Designing a minibinder against a thioredoxin-dependent peroxiredoxin

Target sequence: MSEQQVQLGQQVPDFTLPSSSGEDISLSQFRGQKVIIYFYPKDSTPACTQQACDFRDSSSFFAAKGAAVIGISADDLKSHQKFAGKHSLPFPLLADTEKEVSRLFGVWQLKKMYGREFEGIVRSTFLIDEQGILVKEWRKVKVGGHVDEVLHAISET

Starting binder, 87 residues: NRIIKRLEKMEKQVPKNHRLRYLIFLVIFLVKEIQKGNVPLAFIRYVLRRAKQQLKKSKNKKYKKIFRYLIRVVRKLEKIQEKREKQ

A model of the two together, with the target as the first chain:
């Protein structure tokens, strides 16, 4: 039973993960700008590809609002580099192979699919402000239209 | 102004937390930003693609009319920005 440590309105604990950019990325690097962290189940699957492409195609909006985008899954760096390269993703994918950050956000959960149970990432997105405060969360995300909703939320802040 | 007012009227016809409202919001945003200056073509084309996808999937006649109007507006914005980038 993992214990979630992030809460709306509170500062998110720092973390550092290797990324598809070739550099380790820490959450604290983003102080002074908004950051969108999206967790997805697995590289190169149809839904995860569509979600990544929606964020890619909206990257100019995020840049205009001073917001960074990072994606996180439990896939390794080799998988992330292949996925990011294939789809020309302009944002880093972070490798959470030990599921530590996924547990921090409470997104590593027991899932049921076709009568089977297994652990994995529940598709979720988090908006963190310039001071590192969690200001919005979306859990159990369905991909269609999700990025439109994130763009709307960024405009409200 | 006339386009924005019509879009705002359409927005009110859609339930508050329906994802169509966010798409209408994005089109309003684009209209306002193109009046101020350049808007990246990649983002205009994202919004156009989203509107086309929703039209294709929608079974609601009222929402289909909205999506068709959104597509018309965004195609105009695409043309404006394409001209600017050729300069």
């Amino acid at each position: 039973m993992s214990e979630q440590q992030v809460q709306l309105g509170q500062q998110v604990p720092d973390f550092t993960l290797p990324s598809s950019s070739g550099e380790d990325i820490s959450l604290s690097q983003f102080r002074g700008q908004k950051v969108i962290i999206y967790f997805y189940p697995k590289d190169s699957t149809p839904a995860c590809t569509q979600q990544a492409c929606d964020f890619r195609d909206s990257s100019s909006f995020f840049a205009a609002k001073g917001a960074a985008v990072i994606g996180i899954s439990a896939d390794d760096l080799k998988s992330h580099q292949k996925f990011a390269g294939k789809h020309s993703l302009p944002f880093p994918l972070l490798a959470d192979t030990e599921k530590e950050v996924s547990r921090l956000f409470g997104v590593w959960q027991l899932k049921k699919m076709y009568g089977r149970e297994f652990e994995g990432i529940v598709r979720s997105t988090f908006l963190i402000d310039e001071q590192g405060i969690l200001v919005k969360e979306w859990r159990k995300v369905k991909v269609g239209g999700h990025v439109d909703e994130v763009l709307h939320a960024i405009s409200e802040t | 102004n006339r386009i924005i007012k019509r879009l705002e009227k359409m927005e009110k016809q859609v339930p508050k937390n329906h994802r169509l409202r966010y798409l209408i919001f994005l089109v309003i945003f684009l209209v306002k930003e193109i009046q101020k200056g350049n808007v990246p073509l990649a983002f205009i084309r994202y919004v156009l693609r989203r509107a086309k996808q929703q039209l294709k999937k929608s079974k609601n006649k009222k929402y289909k009319k909205i999506f068709r109007y959104l597509i018309r507006v965004v195609r105009k914005l695409e043309k404006i920005q394409e001209k600017r980038e050729k300069q």

The site on this peroxiredoxin is mostly helical. One stretch carries target Asp54, Asp57, Ser58, Ser60 and Phe61, and another carries Asp148, Glu149, Leu151, His152 and Ser155. The binder faces them with its second and third helices and the connecting loop.

Every complex here is a computed model, and every outcome is a prediction rather than a measurement. Each round mutates the baseline, meaning the best binder so far, and is judged against it.

Round 1. Q: F29Y adds a hydroxyl to Phe29, a helix 2 ring lying against target Phe61. Is predicted binding weaker or stronger? A: Much weaker. No reliable complex emerges, and the original contact does not explain so large an effect.

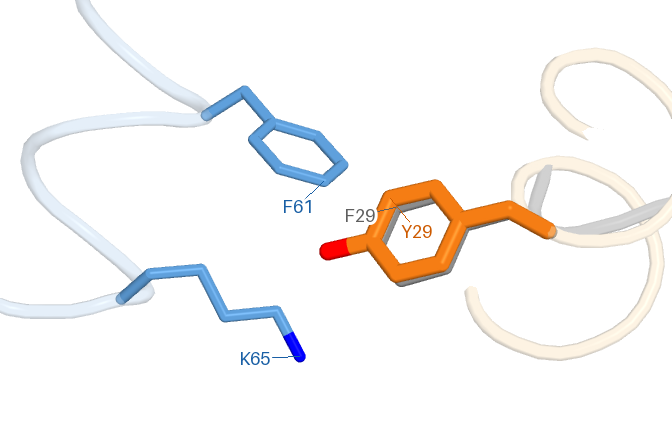
F29Y overlaid on the baseline pose near target Phe61 and Lys65, with the old side chain gray, the new one orange and target residues blue. Here and below, any dashes link polar atoms that lie close in one sampled model; the text counts only contacts that most of the models share.

Round 2. Q: Arg19 in helix 2 touches target Gly145 and hydrogen-bonds to the Gly144 backbone. Tyr46 in helix 3 rests on target Asp54 and Asp57 and hydrogen-bonds to Asp148. Are R19L and Y46Q together favourable or unfavourable? A: Strongly unfavourable, in the prediction. The binder finds no dependable placement. Leucine's side chain cannot hydrogen-bond and glutamine lacks the ring, so either could be responsible.

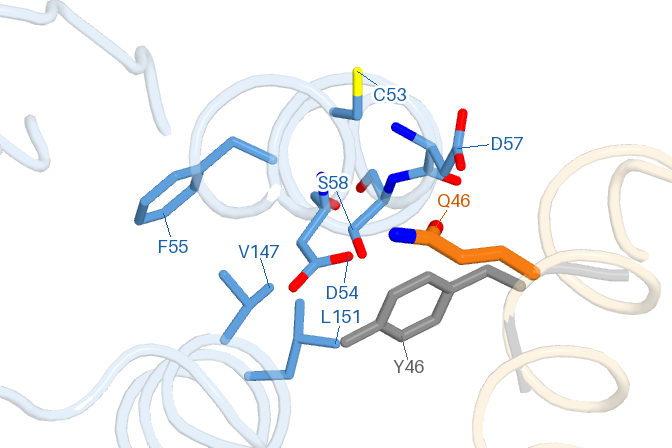
Y46Q overlaid on the baseline pose near target Asp54, Asp57 and Ser58.

Round 3. Q: In helix 2, Phe25 covers target His152 and Ser155, and Leu26 meets Asp148 and Leu151. Do F25L and L26E undermine the baseline's hold? A: Yes, predicted binding suffers badly. The model cannot settle on a complex. A carboxylate beside target Asp148 and Leu151 plausibly brings repulsion and buried charge, though the lost ring may also matter.

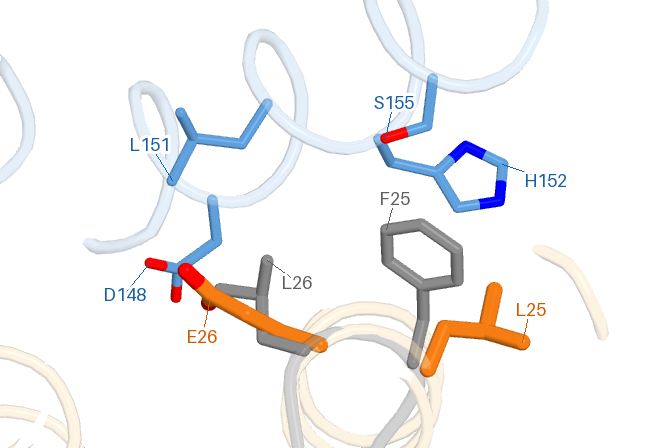
L26E and F25L overlaid on the baseline pose near target Asp148, Leu151, His152 and Ser155.

Round 4. Q: Ala42 in helix 3 only grazes target Asp57. Does A42Q strengthen the binder's hold? A: Yes, by a large predicted margin. Gln42 lies against Asp57, probably because its longer, polar side chain spans a gap that alanine leaves. A42Q joins the baseline.

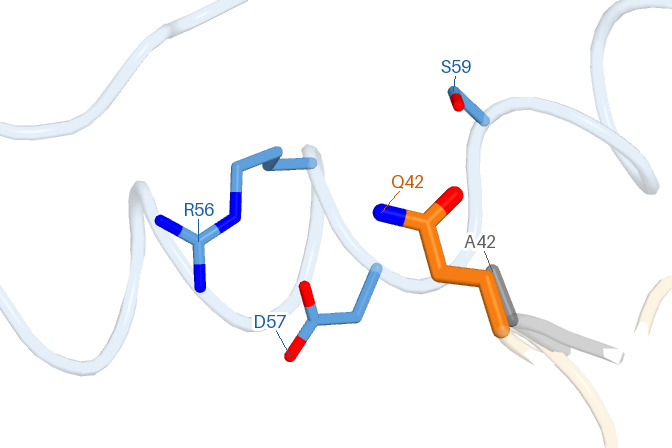
A42Q near target Arg56, Asp57 and Ser59.

Round 5. Q: Phe29 contacts target Phe61, while binder Lys57 in helix 3 has no lasting contact. If the binder carried F29Y and K57E, would binding get stronger? A: Yes, it is predicted to. Tyr29 keeps the Phe61 contact, binder Glu57 stays clear, and Tyr22 gains a hydrogen bond to target Glu149. Given round 1, tyrosine's effect seems to depend on context, here Gln42 and Glu57. Neither new mutation earns sole credit, and both are kept.

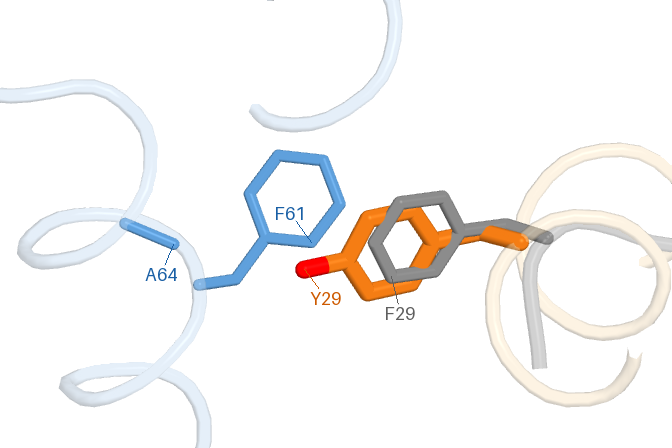
F29Y near target Phe61 and Ala64.

Round 6. Q: Leu23 in helix 2 brushes target Asp148, and Tyr46 spans Asp54, Asp57 and Asp148. Are L23A and Y46P likely to be harmful? A: Yes, the predicted harm is large. Ala23 still brushes Asp148, but Pro46 retains only Asp57, and the binder shifts. Proline removes the ring and its hydrogen bond, and may distort helix 3.

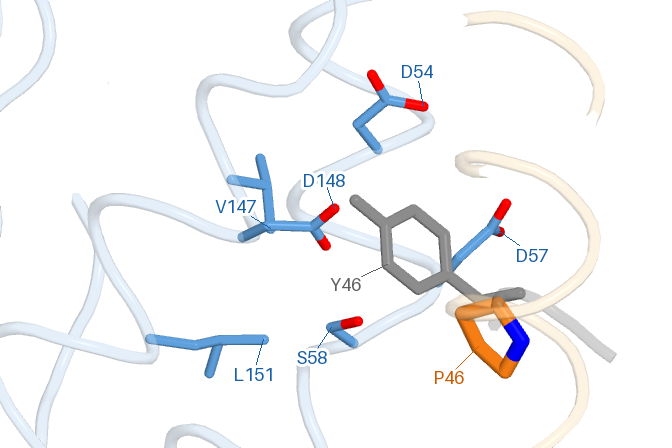
Y46P near target Asp54, Asp57 and Asp148.

Round 7. Q: Tyr22 in helix 2 lies across target Asp148, Glu149 and His152, hydrogen-bonding to Glu149. Phe43 in helix 3 nestles against target Ser58, Phe61 and Leu151. Weaker or stronger with Y22V and F43N? A: Far weaker, as modelled. Val22 keeps its neighbours but loses the hydrogen bond. Asn43 touches Ser60 and Phe61 and bonds to the Phe61 backbone, yet leaves Ser58 and Leu151. A small polar group probably fills this partly nonpolar patch poorly.

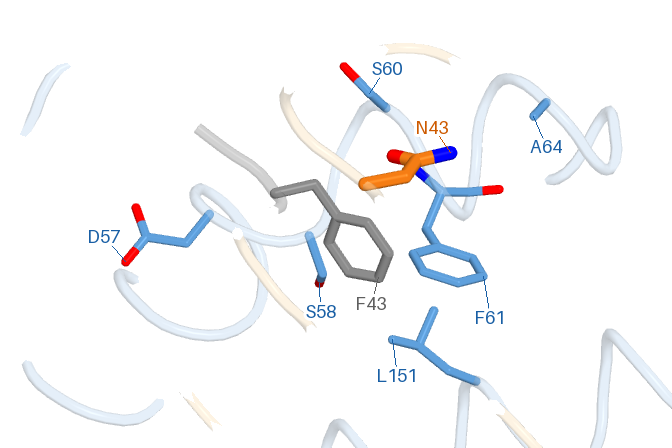
F43N near target Ser58, Ser60, Phe61 and Leu151.

Round 8. Q: Arg19 hydrogen-bonds to the backbone of target Lys142 and Gly144, and Gln42 now hydrogen-bonds to Asp57. Are R19P and Q42R favourable or unfavourable? A: Very unfavourable for predicted binding. Pro19 loses steady contact, Arg42 only skims target Arg56 and Asp57, and the binder moves. Repulsion from Arg56 may offset attraction to Asp57, though proline could also be at fault.

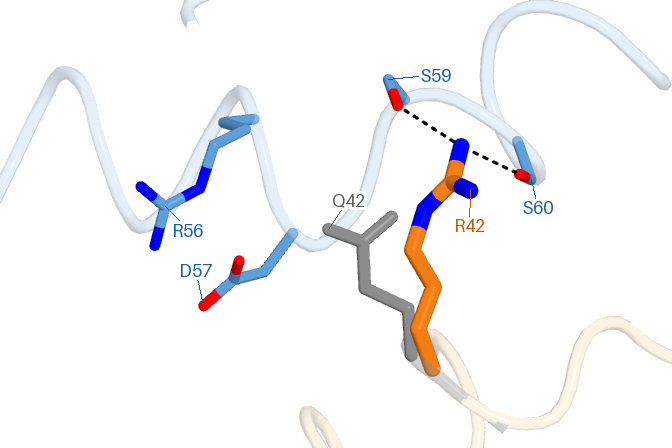
Q42R near target Arg56 and Asp57.

Round 9. Q: Y22K and F43D replace the rings on target Glu149 and His152 and on Phe61 and Leu151, respectively. Do they undermine the baseline? A: Yes, severely, in the prediction. No credible pose results. Aspartate in nonpolar surroundings is probably costly, and lysine may not replace tyrosine's broad face.

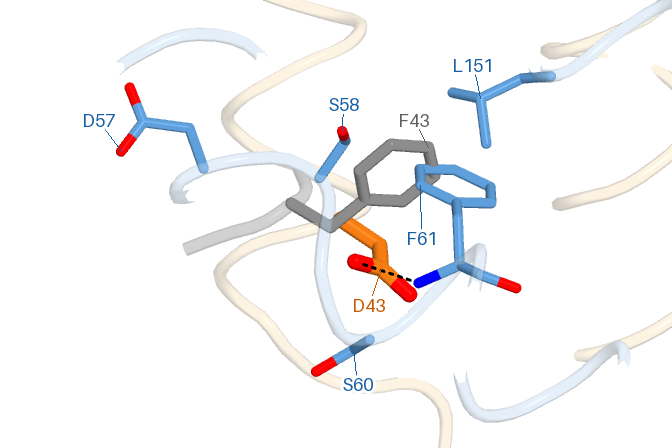
F43D near target Ser58, Phe61 and Leu151.

Round 10. Q: Y22I and F43M put nonpolar side chains at those same ring positions. Do they strengthen the hold? A: No, predicted binding falls sharply. Ile22 keeps target Asp148, Glu149 and His152 without the hydrogen bond, while Met43 touches Ser60 and Phe61 but gives up Ser58 and Leu151. Shape apparently matters as well as hydrophobicity.

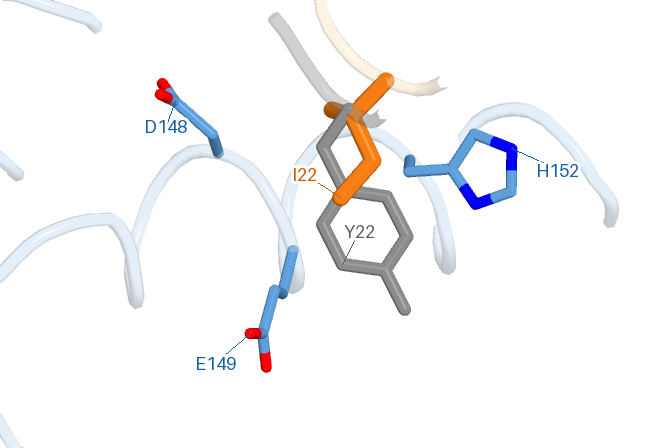
Y22I near target Asp148, Glu149 and His152.

Round 11. Q: Tyr22 hydrogen-bonds to target Glu149, and Phe43 reaches Leu151. With Y22Q and F43Y, would binding get stronger? A: No, it is expected to weaken greatly. The binder's position becomes uncertain. Glutamine sacrifices a ring, and the hydroxyl on Tyr43 may be hard to accommodate.

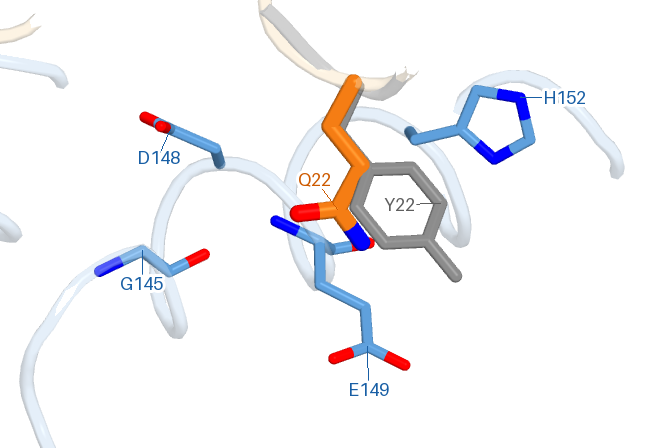
Y22Q overlaid on the baseline pose near target Asp148, Glu149 and His152.

Round 12. Q: Tyr22 and Phe25 flank target His152, and Phe25 now also touches Phe61. Are Y22R and F25T likely to be harmful? A: Yes, a heavy loss is predicted. No trustworthy complex forms. Arginine's charge could suit the nearby acids, but probably cannot repay the loss of both rings.

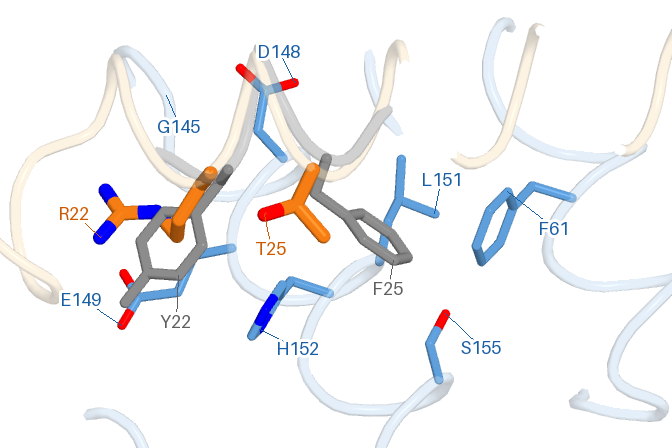
Y22R and F25T overlaid on the baseline pose near target Phe61, Glu149 and His152.

Round 13. Q: Gln42 bonds to target Asp57, and Phe43 meets Ser58, Phe61 and Leu151. Weaker or stronger with Q42S and F43Y? A: Much weaker, the prediction says, with no convincing placement. Serine may be too short for Asp57. Tyr43 again accompanies a loss, but is never tested alone.

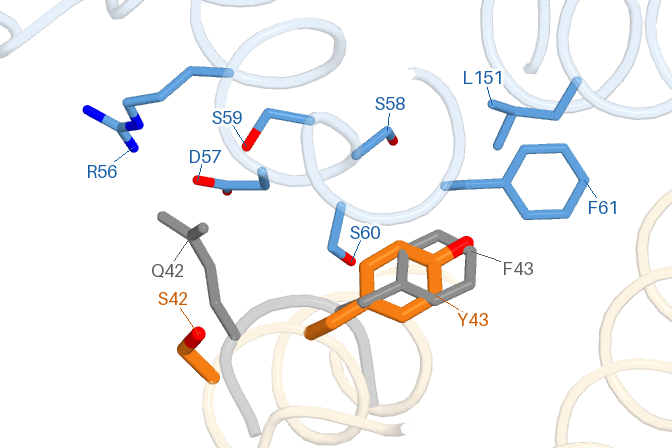
F43Y and Q42S overlaid on the baseline pose near target Asp57, Phe61 and Leu151.

Round 14. Q: Arg21 in helix 2 has no stable contact, and Pro40 in the loop rests on target Ser60. Are R21Y and P40D favourable or unfavourable? A: Favourable, as computed. Tyr21 settles against target His152, and Asp40 adds a hydrogen bond to Ser60, although Tyr22 loses its bond to Glu149. Either new interaction could explain the gain. Both mutations are kept.

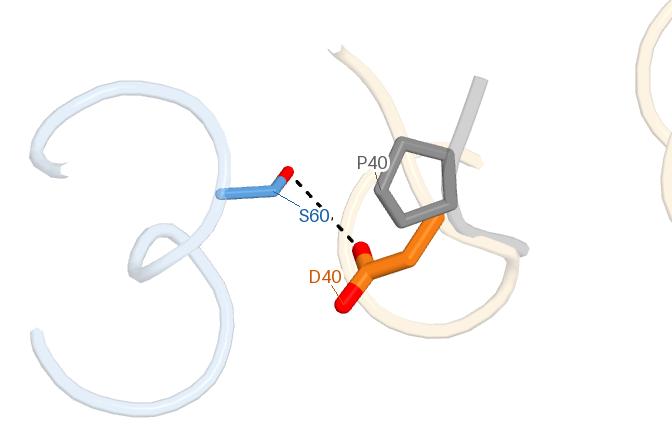
P40D near target Ser60.

Round 15. Q: Binder Ile3 in helix 1 and Lys56 in helix 3 make no sustained target contact. Do I3T and K56E undermine the baseline? A: No, predicted binding keeps pace. The replacements also stay off the target, which probably explains the neutral result. The baseline is unchanged.

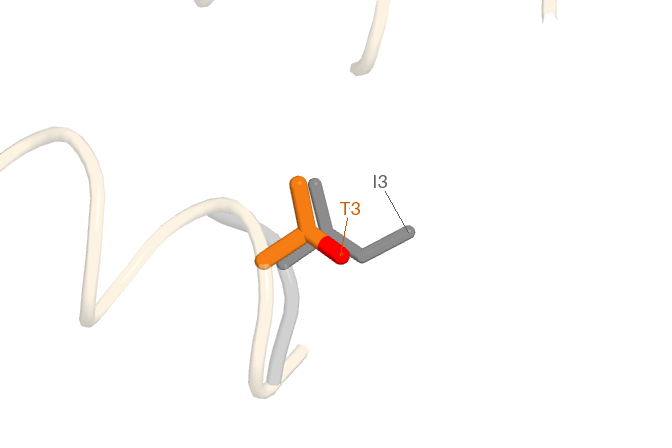
I3T, with no target residue close enough to draw.

Round 16. Q: Lys16 in a loop and Leu30 in helix 2 have no persistent target contact. Do K16E and L30A strengthen the hold? A: No, predicted binding gets far weaker, and no firm pose is found. Contacts do not explain this. Alanine might loosen the binder's own packing, or added negative charge might disfavour this acidic site.

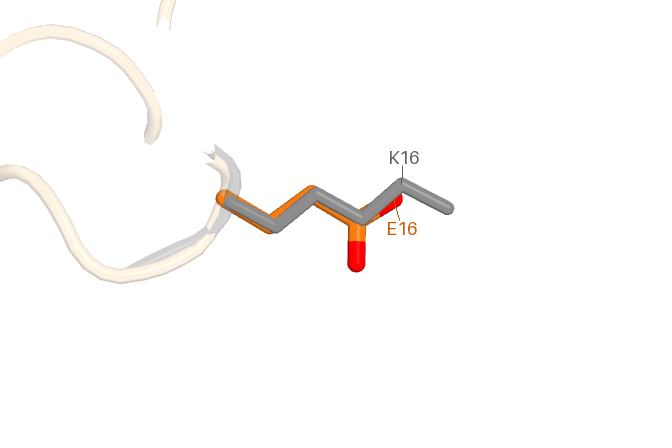
K16E overlaid on the baseline pose, with no target residue close enough to draw.

The best design comes from round 14 and carries R21Y, F29Y, P40D, A42Q and K57E. Its interface is modelled with confidence, and its predicted binding is far stronger than the starting binder's.

Final sequence: NRIIKRLEKMEKQVPKNHRLYYLIFLVIYLVKEIQKGNVDLQFIRYVLRRAKQQLKESKNKKYKKIFRYLIRVVRKLEKIQEKREKQ

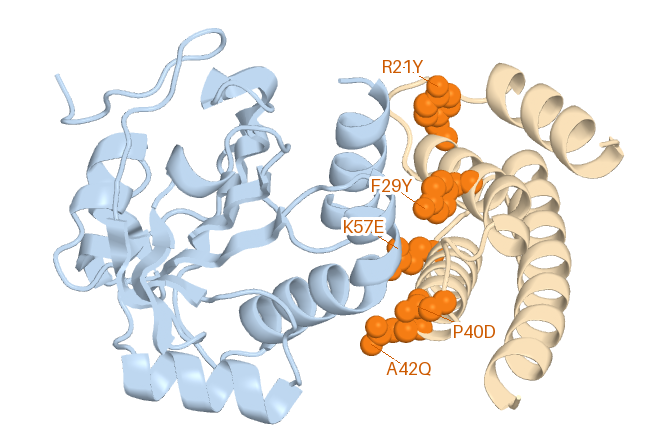
The final complex, with the target pale blue, the binder pale orange and side chains that differ from the start as orange spheres.

The predictions favour a broad aromatic and nonpolar face for this target. Binder Tyr22 and Phe25, joined by Tyr21, surround target His152. Leu26 and Phe43 meet target Leu151, while Phe25, Tyr29 and Phe43 gather on target Phe61.

Around that face, they favour polar groups that reach their partners: Gln42 to target Asp57, Asp40 to Ser60, and Tyr46 to Asp148. Binder Arg49 forms salt bridges with target Asp54 and Asp57, and Arg50 with Asp148, though neither arginine is varied. Gln42 is the only gain traced to a single mutation.

The predictions argue against replacing the rings at binder positions 22, 25, 43 and 46, putting acids at 26 or 43, placing proline in the contacting helices, and using serine or arginine at 42. These warnings come from paired mutations, so individual blame is uncertain. Even positions without steady target contact are not always free to change.